# Mutating a minibinder against a DUF6912 family protein

The target is a DUF6912 family protein from Propionibacteriaceae.

Target sequence: MAQRVLVCIPARRATPGELWTRAESGPVQAFTANRALYDALGYSEDMDEEADHAALVLASVWGLTQFGERFVLTAEVGPDQIAPGAEAANGGVAVTGLRPGQVVAFFTDPDEDAEAAASAAGGLSIDEAWELPEIEELLVRDLQWHDIDEWSR

Starting binder sequence: LVERLTSEELEEVGELIVRMMRNRDPETARRFEEALERGDSEGIRELLRALVRENPKKQIIINTFLRSRQ

The two are predicted to dock like this:
């Protein structure tokens, strides 16, 4: 049996139905600690925890560019659910057949004053967004873990 | 993020960078090693600034380090 893969899925916090509608219609964009992510950041093979955290941070910035907020779900999916996605050079993948039971947690920014960063980053690629001083300021704040049961169902 | 690091943190991040880069970019690893051998914390900060200027996403490395110390 294939081992499960940890994926970080940017989403909108206020509208869970949007995610599930996308998941029913086709693949969902996510980020994972794959070879591309390791190479992009220079992690060595023994730095799995660091790479997993990087996937979370990259997902949060992509979510900022797409959804205007840093809200990221984490899920454990099968390798057969992973397909090519956007931002592949940054660990981006697409997840097929995502089910609610696979989602285990969410991470979010504890502070709601990210509107300037969201406005500046809107529509940019990850690499373009990372050139913004507003993104550097957001990186000072850690994303906070929450049990998925706290997310509106 | 680079600017927030204490001298002790700079030395620890420098050691991490050496371990990460020794095989991928030995010249960069050597520069960090030399600064570490001199105890030159501000030299390490300048090397980190250059690294981040070249690839701003590498700020994630520093962010992950700071998170691990909480």
């Amino acid at each position: 049996m294939a081992q499960r893969v940890l994926v970080c899925i940017p989403a909108r916090r206020a509208t869970p139905g949007e995610l599930w509608t996308r998941a029913e219609s086709g693949p969902v964009q996510a980020f994972t600690a794959n070879r591309a992510l390791y190479d992009a950041l220079g992690y060595s093979e023994d730095m799995d925890e660091e790479a997993d955290h990087a996937a979370l941070v990259l997902a949060s910035v992509w979510g900022l560019t797409q959804f205007g907020e840093r809200f990221v779900l984490t899920a454990e999916v099968g390798p057969d659910q992973i397909a090519p996605g956007a931002e592949a050079a940054n660990g981006g993948v697409a997840v097929t057949g995502l089910r609610p039971g696979q989602v285990v947690a969410f991470f979010t920014d504890p502070d709601e004053d990210a509107e300037a960063a969201a406005s500046a980053a809107g529509g940019l690629s990850i690499d373009e967004a990372w050139e913004l001083p507003e993104i550097e300021e957001l990186l000072v704040r850690d994303l906070q873990w929450h049990d998925i049961d706290e997310w509106s169902r | 993020l680079v600017e927030r690091l204490t001298s002790e943190e700079l030395e620890e991040v420098g050691e991490l960078i050496v371990r990460m880069m020794r095989n991928r970019d030995p010249e960069t690893a050597r520069r960090f090693e030399e600064a570490l051998e001199r105890g030159d914390s501000e030299g390490i900060r300048e090397l980190l600034r250059a690294l981040v200027r070249e690839n701003p996403k590498k700020q994630i490395i520093i962010n992950t380090f700071l998170r691990s110390r909480q």

Every structure and binding outcome here is computed by a prediction model rather than measured.

## P56F

Is P56F predicted to raise affinity, lower it or leave it alone? It lowers it sharply. In the starting design, our first reference, binder P56 in helix 4 rests against target W130 and hydrogen-bonds to it through its own backbone. The mutant cannot be placed reliably on the target, so its contacts offer no explanation. The reference stands.

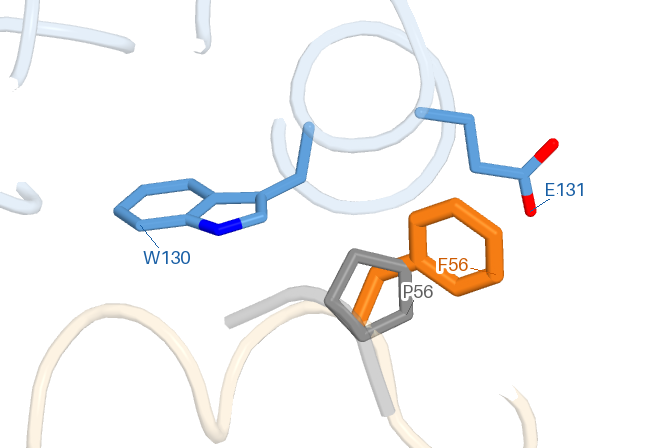
P56F, with the old side chain in gray, the new one in orange, and target W130 and E131 in blue. The close-ups each come from a single predicted structure, whose polar contacts are dashed; only those that persist from model to model count as bonds in the text.

## N63A

Does N63A compromise predicted binding? It doesn't; it strengthens it, and this mutant becomes the reference. Binder N63 hydrogen-bonds to the backbone of target L139, which alanine only grazes. Meanwhile, binder N55 gains a hydrogen bond to the backbone of target A40. The small, nonpolar side chain may let helix 4 settle more comfortably.

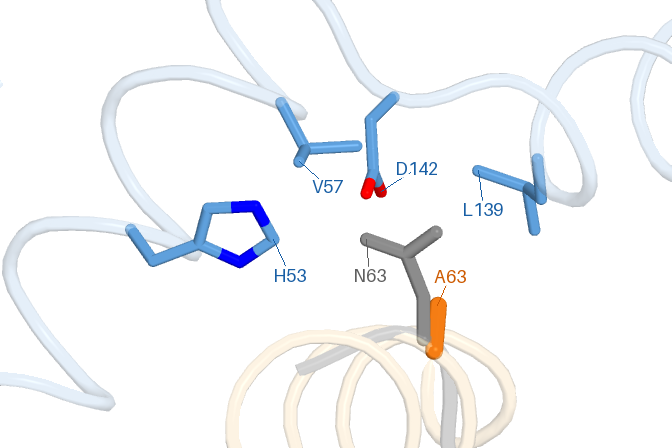
N63A beside target H53, V57, L139 and D142.

## K57E

Is the binder expected to bind better with K57E? No, far worse. Binder K57 forms a salt bridge with target D127, hydrogen-bonds to target N90 and lies against target W130. Glutamate touches target L41 and W130 but loses the polar interactions. Lysine's fit probably depends partly on its positive charge, and the reference keeps it.

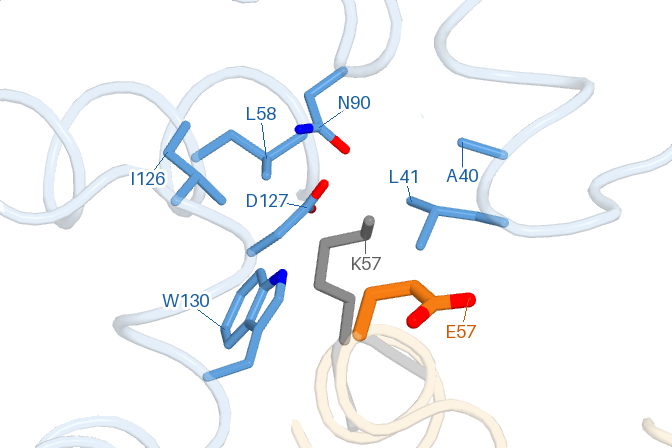
K57E among target L41, N90, D127 and W130.

## E11R/K57I/Q59N/I61T

Does E11R/K57I/Q59N/I61T hurt or help modelled binding? It hurts badly and is set aside. In the reference, binder E11 has no lasting target contact, while binder K57, Q59 and I61 meet target D127, E136 and Y43, respectively. Isoleucine cannot supply lysine's salt bridge, but no dependable complex emerges, and no single mutation can be blamed.

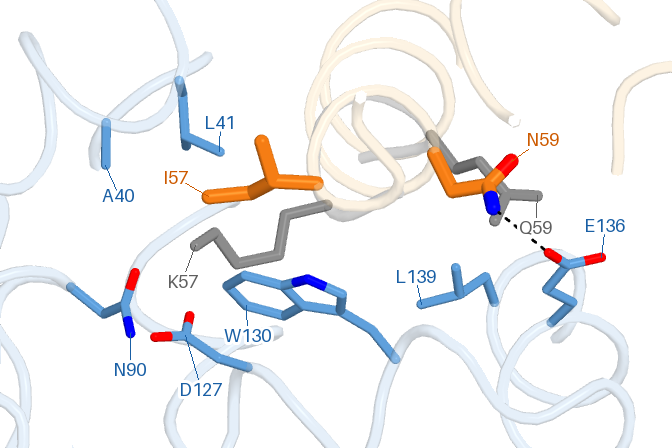
K57I and Q59N near target N90, D127, W130 and E136.

## L1V/L16M/K58Q/R67Y

Would you class L1V/L16M/K58Q/R67Y as enhancing, reducing or neutral for predicted affinity? Reducing, so the reference is unchanged. Binder V1 preserves a backbone hydrogen bond to target E136, but binder M16 loses touch with target M47, and binder K57 no longer packs against target N90. Binder Y67 trades arginine's hydrogen bond to target H53 for bonds to the backbone of target L139 and R141. Binder Q58 bonds to the backbone of target L41, and binder I61 gains packing. These mixed changes do not readily explain the decline.

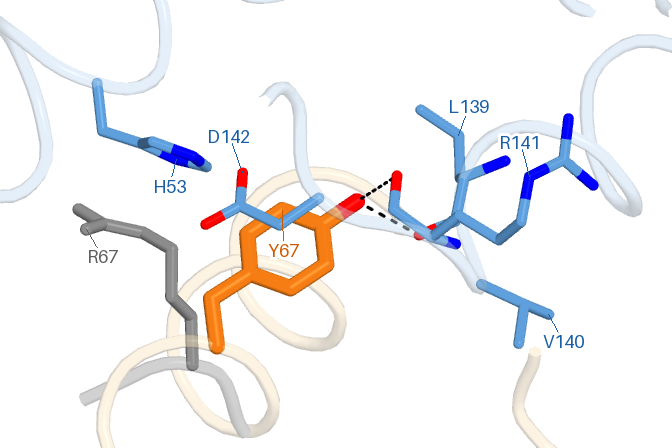
R67Y beside target H53, L139, R141 and D142.

## T64S

Is computed binding compromised by T64S? No, it is strengthened, and T64S joins N63A in the reference. Serine keeps the hydrogen bond to target H53 while giving up threonine's packing against target E50 and H53. Binder R67 gains a salt bridge with target D142. The hydroxyl seems to be the useful part, and removing the methyl may let neighboring side chains adjust.

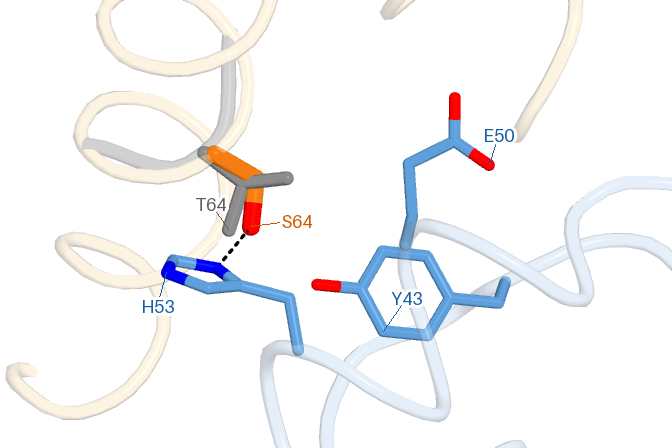
T64S with target Y43, E50 and H53.

## Q59R

Does the binder bind better in the prediction with Q59R? No, much worse, and glutamine stays. Binder Q59 nestles against target E136 and L139. Arginine might seem a natural partner for that glutamate, yet the mutant finds no convincing binding position. Its length may be awkward here, though no contacts are available to confirm that.

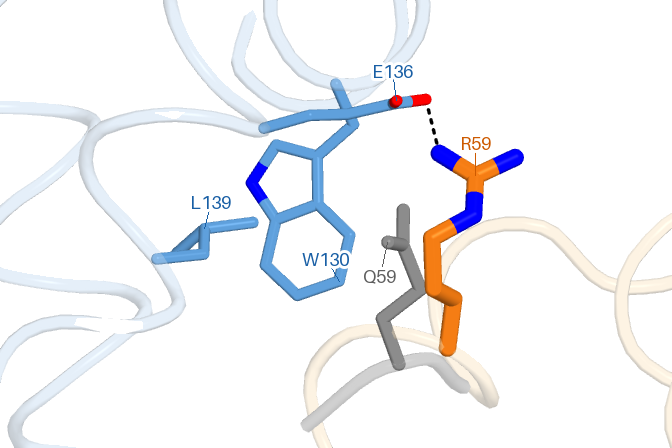
Q59R near target W130, E136 and L139.

## L1M/M20V/R24K/S64K

Would you say L1M/M20V/R24K/S64K hurts or helps predicted binding? It hurts greatly and is dropped. Binder M1 loses leucine's packing against target L139 and V140, binder V20 loses methionine's against target G42 and Y43, and binder K64 lacks serine's hydrogen bond to target H53. Binder K24 retains arginine's contacts. Thinner packing may outweigh new hydrogen bonds to target S44 and L41, but the mutations' effects cannot be separated.

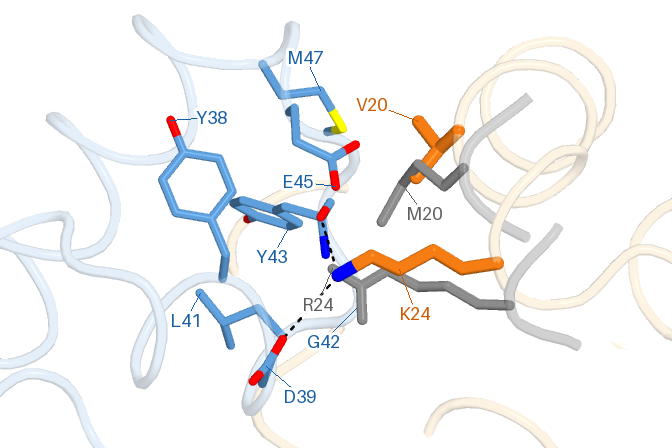
R24K and M20V with target D39, G42, Y43 and M47.

## R24Q

Does R24Q enhance computed affinity, reduce it or make no difference? It reduces it. From helix 1, binder R24 forms a salt bridge with target D39, leans on target G42 and hydrogen-bonds to the backbone of target Y43. Glutamine manages only a bond to the backbone of target G42, and binder R67 also loses its salt bridge. A shorter, neutral side chain apparently serves this acidic spot less well. Arginine stays.

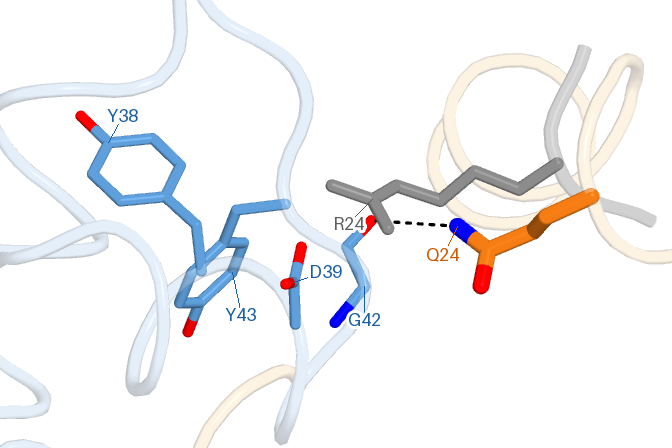
R24Q beside target Y38, D39, G42 and Y43.

## L16K/R24I/K57Q/K58P

Does L16K/R24I/K57Q/K58P compromise modelled binding? Yes, severely, so the reference holds. Binder L16 and K58 only skim the target, but binder R24 and K57 supply salt bridges that their replacements cannot form. Proline may also distort helix 4. These remain guesses, since the mutant's placement on the target is uncertain.

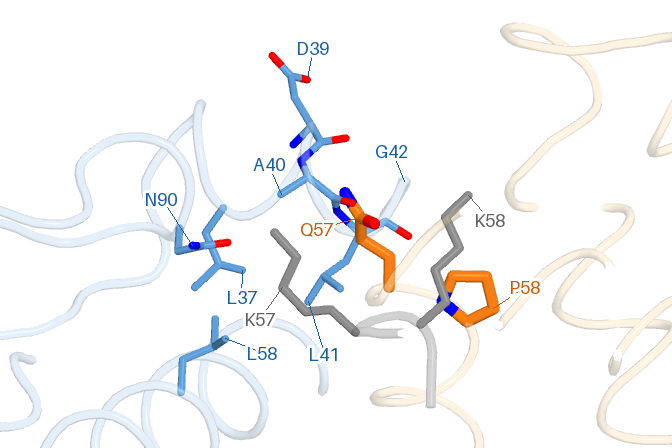
K57Q and K58P, laid onto the reference's pose, near target A40, L41, L58 and N90.

## L16V

Should we expect better binding with L16V? No, the prediction is about the same. Leucine and valine alike just brush target M47, which suggests that trimming this peripheral hydrophobic side chain changes little. The reference keeps leucine.

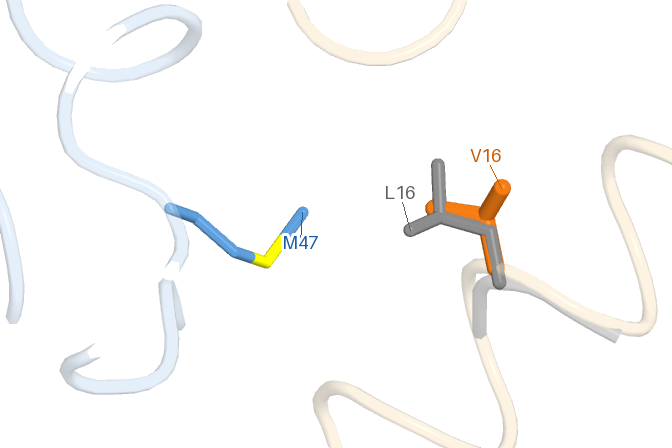
L16V next to target M47.

## R24I

Does R24I help or hurt computed binding? It hurts and is not kept. Isoleucine still rests on target G42, but loses the salt bridge to target D39 and the hydrogen bond to the backbone of target Y43. Together with R24Q, this suggests that those polar links matter in this pose.

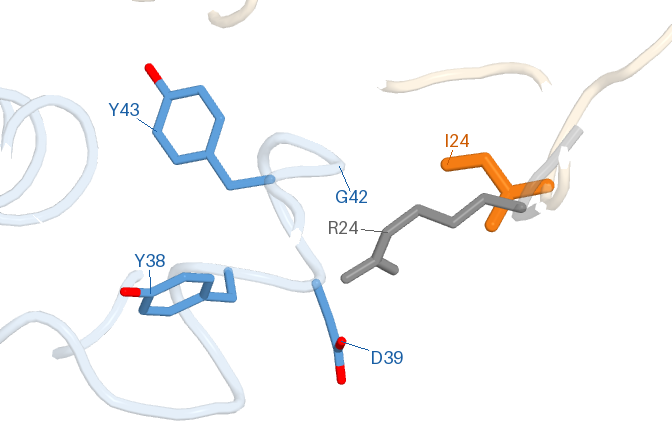
R24I with target Y38, D39, G42 and Y43.

## K57R

Is K57R predicted to be affinity-enhancing, affinity-reducing or neutral? Strongly affinity-reducing, so lysine remains. Arginine keeps the salt bridge to target D127, adds another to target E87 and reaches target L58. However, the hydrogen bond to target N90 disappears, binder R4 leaves target V140, and binder Q59 leaves target E136. Positive charge alone seems insufficient; the site probably favors lysine's shape too.

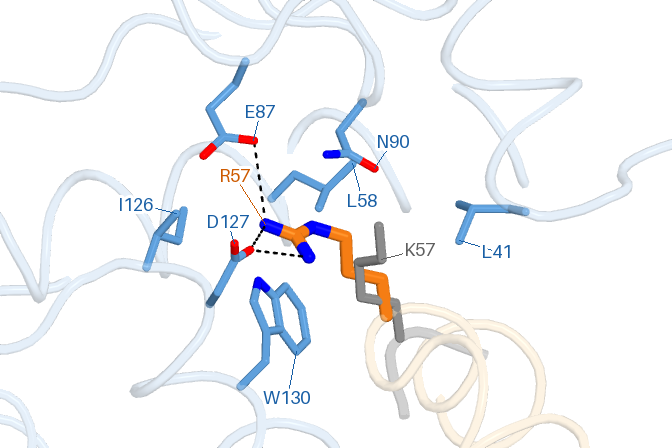
K57R among target L58, E87, N90, D127 and W130.

## P56F with N63A/T64S in place

Does P56F compromise predicted binding in the current reference? Yes, heavily, and it is again discarded. Binder P56 lies against target W130; phenylalanine keeps that contact, adds a backbone hydrogen bond to it and touches target E131. The contacts do not explain the loss. Perhaps proline's rigidity helps shape the start of helix 4.

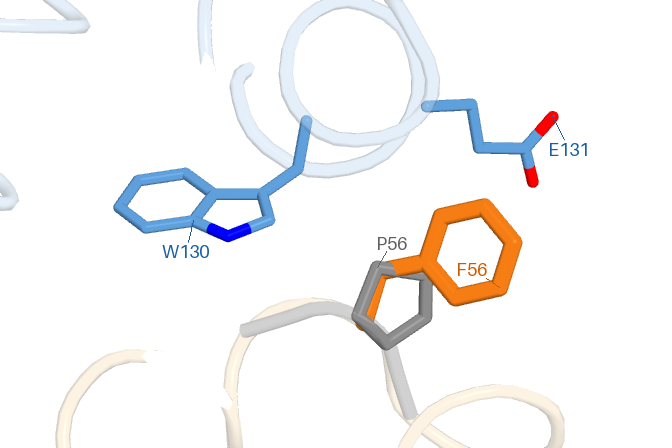
P56F beside target W130 and E131.

## S7A/E12A/L16A/A63D

Is modelled binding better with S7A/E12A/L16A/A63D? No, far worse, and nothing carries forward. Binder positions 7 and 12 have no stable target contact before or after, and binder A16 loses a faint touch on target M47. The binder shifts, and its L1 lets go of target E136, L139 and V140. Binder D63 now grazes target E50, so charge repulsion is plausible, though not isolated here.

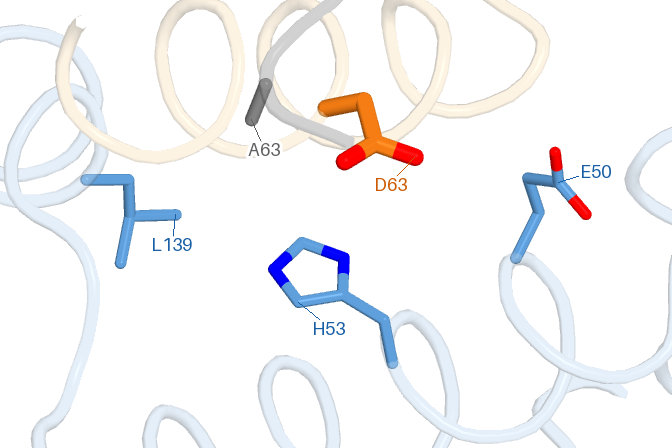
A63D near target E50, H53 and L139.

## N55F/Q59V/I60N/R67L

Does N55F/Q59V/I60N/R67L hurt or help predicted binding? It helps, and this mutant becomes the reference. Binder F55, V59 and L67 lose their predecessors' contacts. Binder I60 fills a hydrophobic patch of target L41, A54, V57, L58 and W130, whereas asparagine lies against target E136.

The binder also sits differently, with its I61 now covering much of that patch. Binder R24 disengages, while binder R19 gains a hydrogen bond to target S44 and a salt bridge with target D46. The benefit may come from this rearrangement, and no single mutation can claim it.

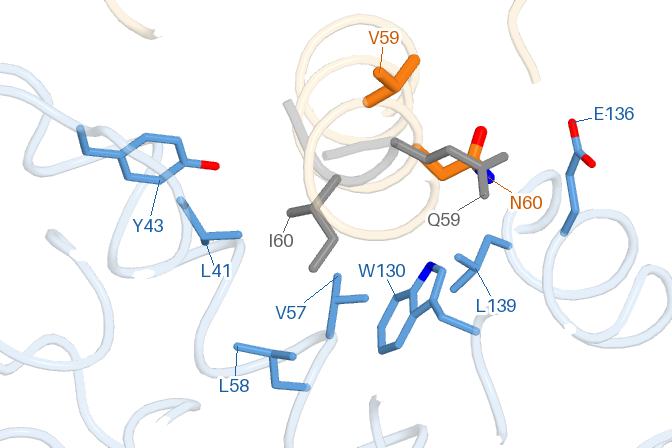
I60N and Q59V with target L41, V57, L58, W130, E136 and L139.

## N55F/Q59V/I60N/N63A/T64S/R67L together

The best design overall carries these six mutations. It is predicted to bind far better than the starting design, with a confidently modelled interface.

Final binder sequence: LVERLTSEELEEVGELIVRMMRNRDPETARRFEEALERGDSEGIRELLRALVREFPKKVNIIASFLLSRQ

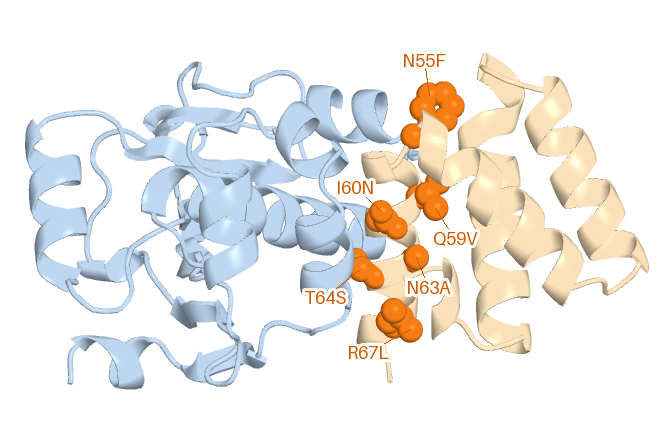
The whole final complex, with the target pale blue, the binder pale orange and side chains that differ from the start as orange spheres.

What, then, does this target want? The predictions favor proline at binder position 56, against target W130, and lysine at 57, reaching target N90 and D127. They also favor small residues farther along helix 4: alanine at 63, and serine at 64 to hydrogen-bond with target H53.

In the final model, hydrophobic side chains carry much of the remaining interface. Binder I61 covers target L41, A54, L58 and W130, binder I62 meets target Y43, and binder F65 meets target H53. Binder L1 lies against target L139 and V140, and binder M20 against target Y43 and M47. A positive side chain on helix 1 also appears useful: binder R24 for target D39 in the earlier pose, or binder R19 for target D46 in the final one.

In the earlier pose, the predictions disfavor phenylalanine at binder position 56, glutamate or arginine at 57, arginine at 59, and glutamine or isoleucine at 24. Added contacts alone are a poor guide, and each position's needs deserve another look whenever the binder shifts.